Nanobody variants against a SAM-dependent methyltransferase

The surface this nanobody covers on its target, a SAM-dependent methyltransferase, is made mostly of loops and helices, with a few strand residues. It mixes nonpolar side chains with charged ones and exposed backbone. Every structure and binding effect described here is a computational prediction, not a measurement.

Target sequence: MAREYTARFPDWSTDLPLEKALLTAFAELVQTGGGRGGGTGPAADGGSGRGGGTGPVADAGSGRGGATAPVADVGSGPGGLTARLHALGLPVFGVDVSPRMVALAREAYPDLRFHVGSMTSLDLPPASLSGLTALYSTIHVPDEALPTVFAEFHRVLLPGAPALLAFQTSSSPEKTDHLHLSERFGHEIDLDYWFRPVNTIAALLEEAGLRVWARVEREPEGEETRGRGYVVARKDG

Starting nanobody: QLQLVESGGGLVQAGGSMRLSCAASRNIFNYVVGWHRQAPGKQRELVAKILGTAITYADSVKGRFTISRDNTKNTVYLQMNSLKVEDTAVYYCAAYDFGGIDDYWGQGTQVTVSS

Numbering runs sequentially along each chain and follows no antibody scheme. Each design edits the reference, meaning the best nanobody so far, and is compared with it.

Q: How does the design with T53S in CDR2 and F98Y in CDR3 compare with the start in predicted affinity?

A: It outperforms the start and becomes the reference. Binder Ser53 keeps threonine's hydrogen bond to target Glu107 but gives up the packing against it. Binder Tyr98 rests on target Pro78 and Met101, as phenylalanine does, and also reaches Gly77. Binder Leu51 gains contact with target Met101 too. Because the edits come together, neither can take the credit alone.

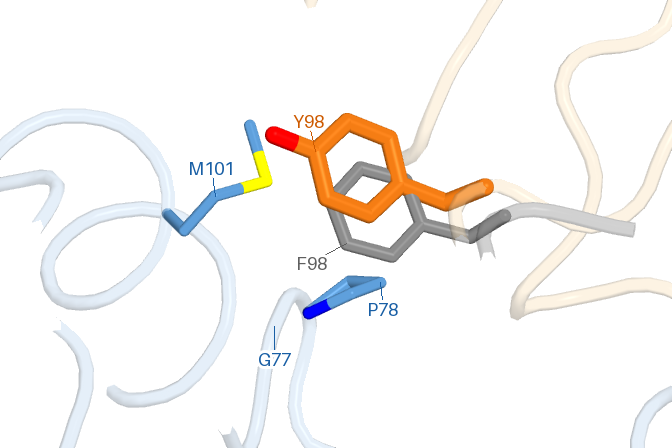
F98Y beside target Gly77, Pro78 and Met101, with the old side chain gray, the new one orange and the target's residues blue. Only one of the repeated predictions is pictured each time, with dashes for its possible hydrogen bonds; the text counts only contacts that most of the models share.

Q: Is G100S, in CDR3, better, worse or the same for predicted binding?

A: About the same, so the reference keeps glycine. Either residue hydrogen-bonds to target Arg184 through its backbone, and the serine side chain adds no contact.

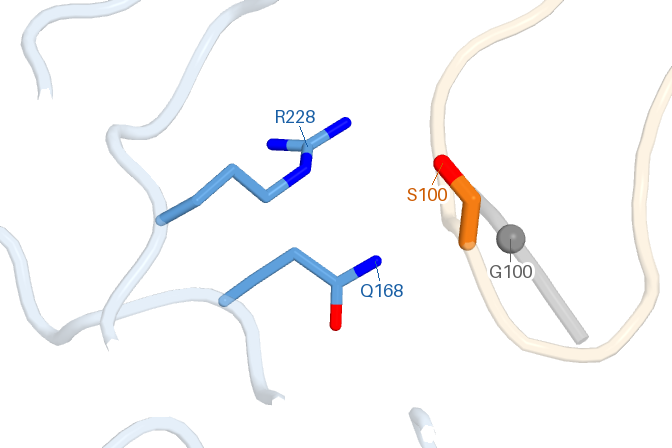
G100S with target Gln168 and Arg228.

Q: Briefly, what does I101Y, in CDR3, do to modelled binding?

A: It impairs it, and isoleucine stays. The binder's backbone hydrogen bond to target Arg184 and its packing on Phe195 survive, but tyrosine trades target Tyr193 and Arg226 for Leu179 and Leu181. The compact, branched side chain probably fits the original spot better than a long aromatic one.

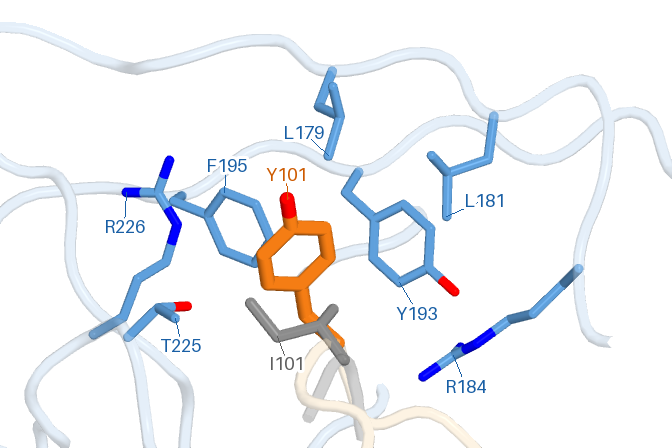
I101Y among target Leu179, Leu181, Arg184, Tyr193, Phe195 and Arg226.

Q: Should I prioritize the design with G34K in CDR1 and Y98P in CDR3?

A: No, set it aside, as predicted binding falls sharply. In the reference, binder Gly34 only grazes target Phe185, while binder Tyr98 lies against target Gly77, Pro78 and Met101. The variant cannot be placed reliably on the target. Lysine may crowd a tight space and proline may distort the loop, but their effects cannot be separated.

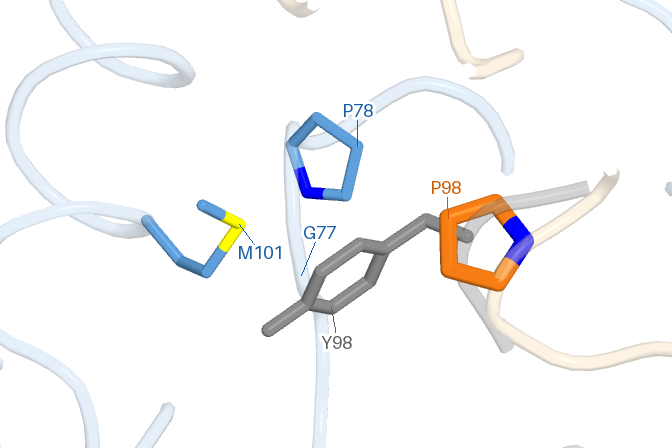
Y98P, laid onto the earlier design's pose, with target Gly77, Pro78 and Met101.

Q: How does Y104R, at the end of CDR3, compare with the reference in computed affinity?

A: It falls far short and is dropped. Binder Tyr104 has no consistent contact with the target, and the variant's position is uncertain, so contacts do not explain the loss. The tyrosine might support the shape of its own loop.

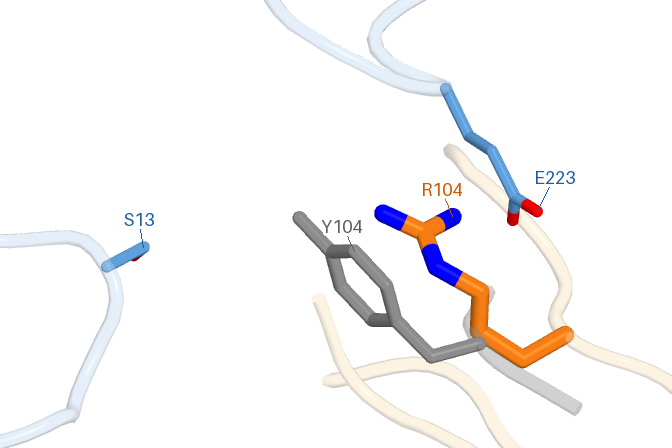
Y104R with target Ser13 and Glu223.

Q: Is L51I, in CDR2, expected to bind better, worse or the same?

A: Worse, so leucine remains. Binder Leu51 nestles against target Pro78, Met101 and Leu104, a nonpolar patch. No dependable arrangement emerges with isoleucine, which is similarly hydrophobic but branches closer to the backbone. Shape may therefore matter here as well as chemistry.

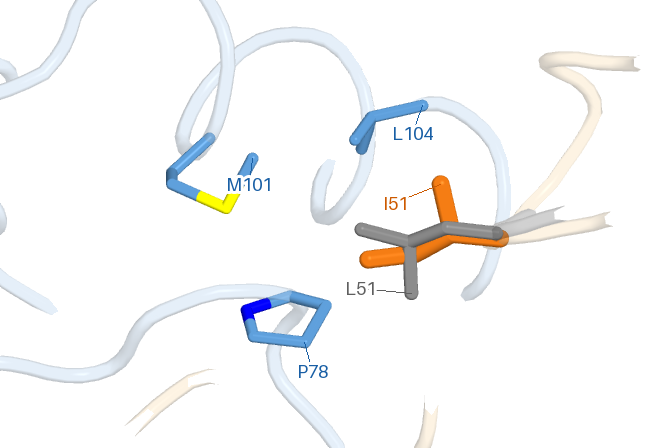
L51I beside target Pro78, Met101 and Leu104.

Q: In short, how do R26F in CDR1 and A94R in CDR3 affect predicted binding?

A: They impair it greatly, and neither is kept. In the reference, binder Arg26 forms a salt bridge with target Asp15, and binder Ala94 touches target Phe185. Phenylalanine cannot make that bridge, and arginine may be too large for alanine's place. Without a trustworthy model of this complex, either edit could be responsible.

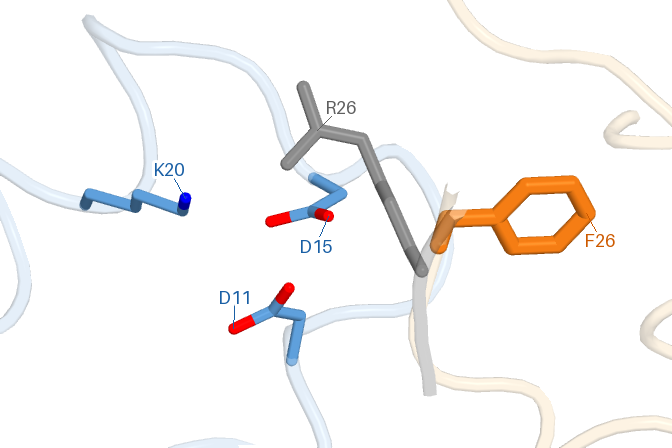
R26F, laid onto the earlier design's pose, with target Asp11, Asp15 and Lys20.

Q: Does G52L, in CDR2, deserve priority when choosing binders to make?

A: Yes, predicted binding rises, and this design becomes the reference. Binder Gly52 makes no lasting contact, whereas leucine reaches target Pro78, Leu104 and Ala108. Covering this nonpolar surface apparently outweighs the contacts lost elsewhere, those of binder Gln1 with target Glu221 and binder Leu51 with target Leu104.

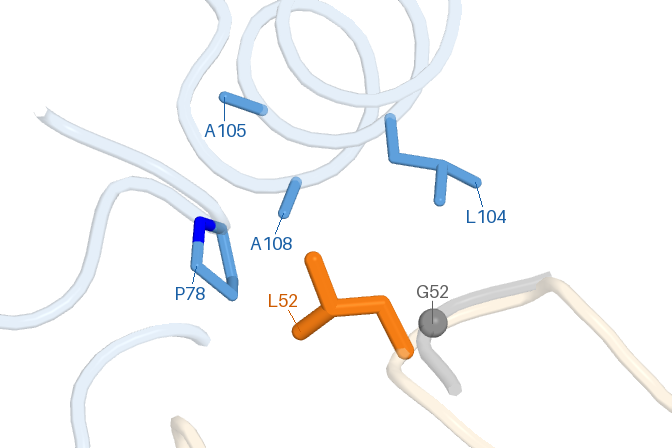
G52L with target Pro78, Leu104, Ala105 and Ala108.

Q: Where does Y96L, in CDR3, stand against the reference in modelled affinity?

A: It falls short, and tyrosine is retained. Both side chains lean on target Arg184 and Phe185, so the contact partners alone do not explain the difference. A flat ring may lie against arginine and phenylalanine more snugly than leucine can.

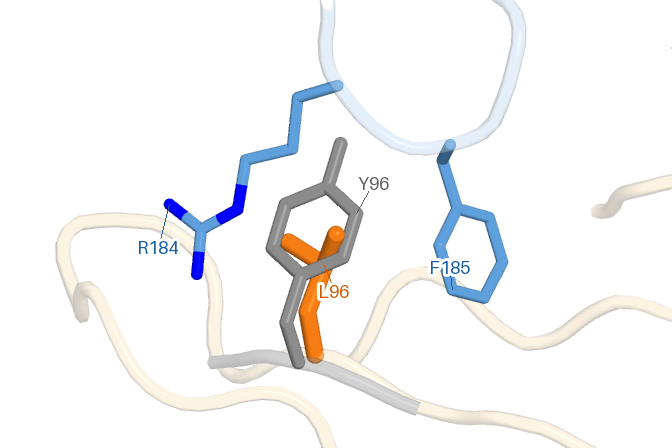
Y96L beside target Arg184 and Phe185.

Q: For predicted binding, is S53L in CDR2 better, worse or the same?

A: Worse, and the reference stands. Binder Ser53 hydrogen-bonds to target Glu107. Leucine touches that glutamate but has no hydroxyl to offer, which probably leaves the charged group with a less suitable neighbor.

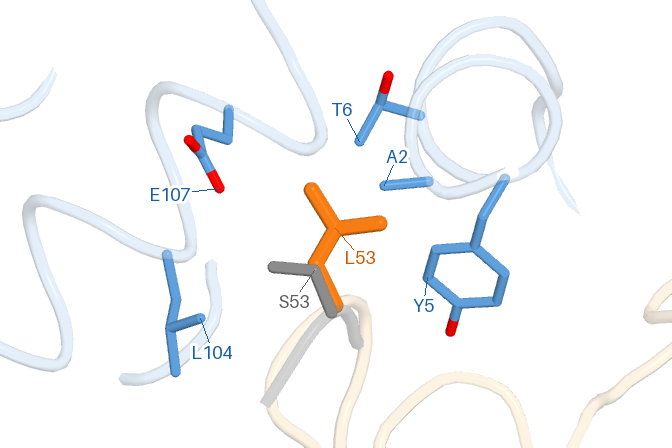
S53L with target Ala2, Tyr5, Thr6, Leu104 and Glu107.

Q: Briefly, what do R26L in CDR1 and D102E in CDR3 do to computed binding?

A: They have little effect, and neither is carried forward. Binder Arg26 touches target Leu16 in the current reference, while leucine finds no regular partner. Like aspartate, binder Glu102 forms a salt bridge with target Arg228, packs against Glu224, and hydrogen-bonds to Arg184 and the backbone of Thr225. It loses the other hydrogen bond and the packing with target Thr225, while binder Asn30 gains a hydrogen bond to the backbone of target Pro78. These changes may be minor or may offset one another.

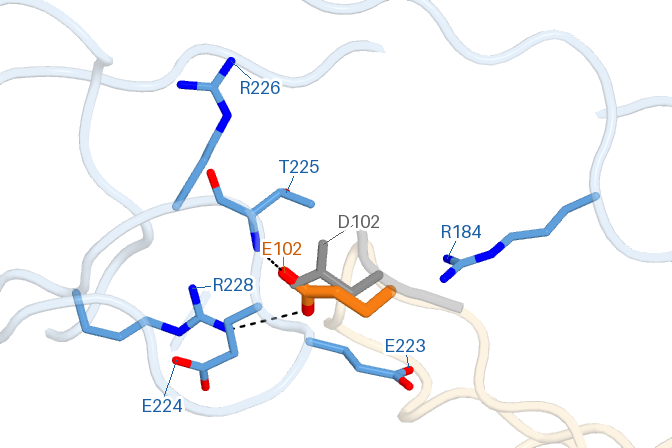
D102E among target Arg184, Glu224, Thr225 and Arg228.

Q: Should I prioritize S53Y, in CDR2?

A: No, predicted binding drops steeply, and serine stays. Tyrosine presses against target Glu107 and Ala108, but serine's hydrogen bond to the glutamate is gone. Tyrosine has a hydroxyl too, yet its bulky ring probably carries that group too far out to serve.

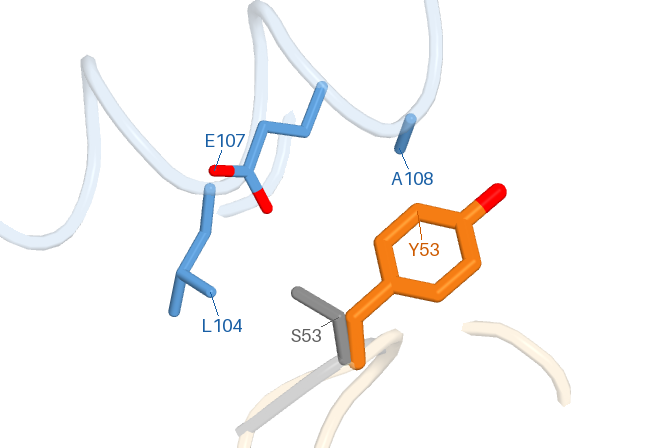
S53Y beside target Leu104, Glu107 and Ala108.

Q: How does Y98M, in CDR3, compare with the reference in expected affinity?

A: It outperforms the reference and takes its place. Methionine keeps the packing on target Pro78 and Met101 while losing tyrosine's contact with Gly77. No new partner accounts for the gain, though a flexible nonpolar chain may settle onto this patch better than a rigid ring.

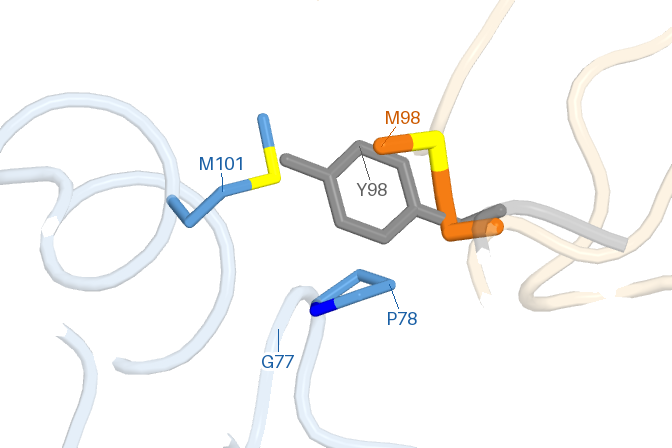
Y98M with target Gly77, Pro78 and Met101.

Q: Is A95E, in CDR3, predicted to bind better, worse or the same?

A: Far worse, so alanine is kept. Binder Ala95 just brushes target Phe185, and the glutamate variant has no well-defined placement on the target. A larger, charged side chain may disturb the base of the loop or sit poorly near the target's ring.

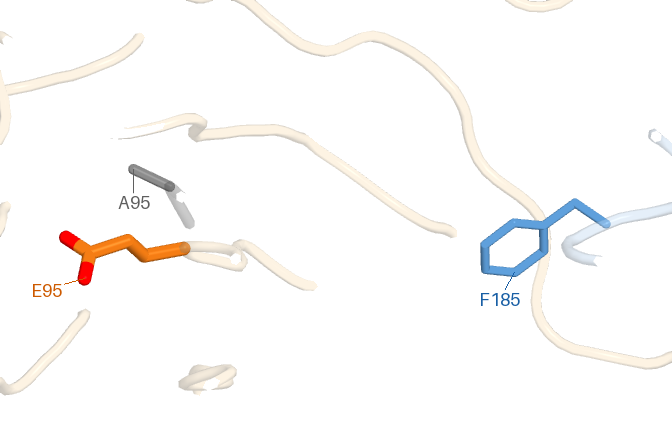
A95E with target Phe185.

Q: What does A54E, in CDR2, do to predicted binding?

A: It improves it, and the edit joins the reference. Binder Ala54 touches target Leu104. Glutamate preserves that contact and adds packing and a salt bridge with target Arg100, so charge pairing is the likely benefit. Elsewhere, binder Arg26 picks up contact with target Thr14.

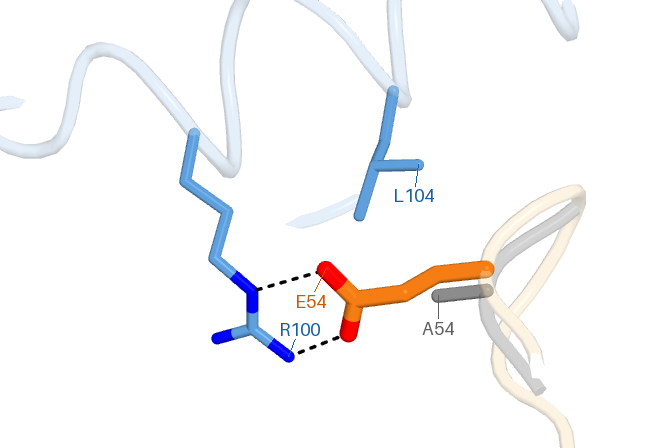
A54E beside target Arg100 and Leu104.

The best design in the series carries G52L, T53S, A54E and F98M relative to the start. It ranks far above the start in predicted binding, and its interface is modelled with confidence.

Final nanobody: QLQLVESGGGLVQAGGSMRLSCAASRNIFNYVVGWHRQAPGKQRELVAKILLSEITYADSVKGRFTISRDNTKNTVYLQMNSLKVEDTAVYYCAAYDMGGIDDYWGQGTQVTVSS

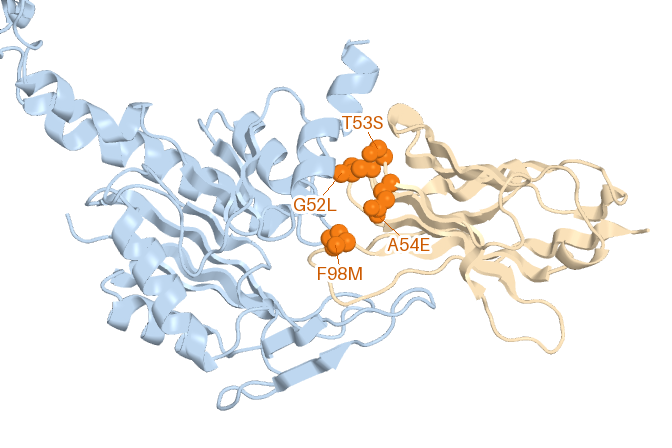
The whole final complex, with the target pale blue, the binder pale orange and the side chains that differ from the start as orange spheres.

Over the target's nonpolar patch of Pro78, Met101, Leu104 and Ala108, the predictions favor leucines at binder positions 51 and 52 and methionine at 98. At the charged edge of that patch, they favor a small hydrogen-bond donor at binder position 53 for target Glu107, and glutamate at binder position 54 for target Arg100.

Much of the remaining modelled interface belongs to CDR3. The predictions favor binder Tyr96 against target Arg184 and Phe185, and binder Ile101 against target Tyr193, Phe195 and Arg226. Target Arg184 also forms hydrogen bonds with the binder's backbone at positions 100 and 102, and a salt bridge with binder Asp103, which no edit tests. Binder position 100 accepts glycine or serine, and 102 appears to accept either acidic residue.

On the binder, the predictions argue against bulky side chains at 53, isoleucine at 51, leucine at 96 and tyrosine at 101. They also disfavor arginine at 104, even though the tyrosine there has no stable partner on the target. Long, charged side chains at binder positions 34, 94 and 95, near target Phe185, look best avoided, although only the edit at 95 is tested alone.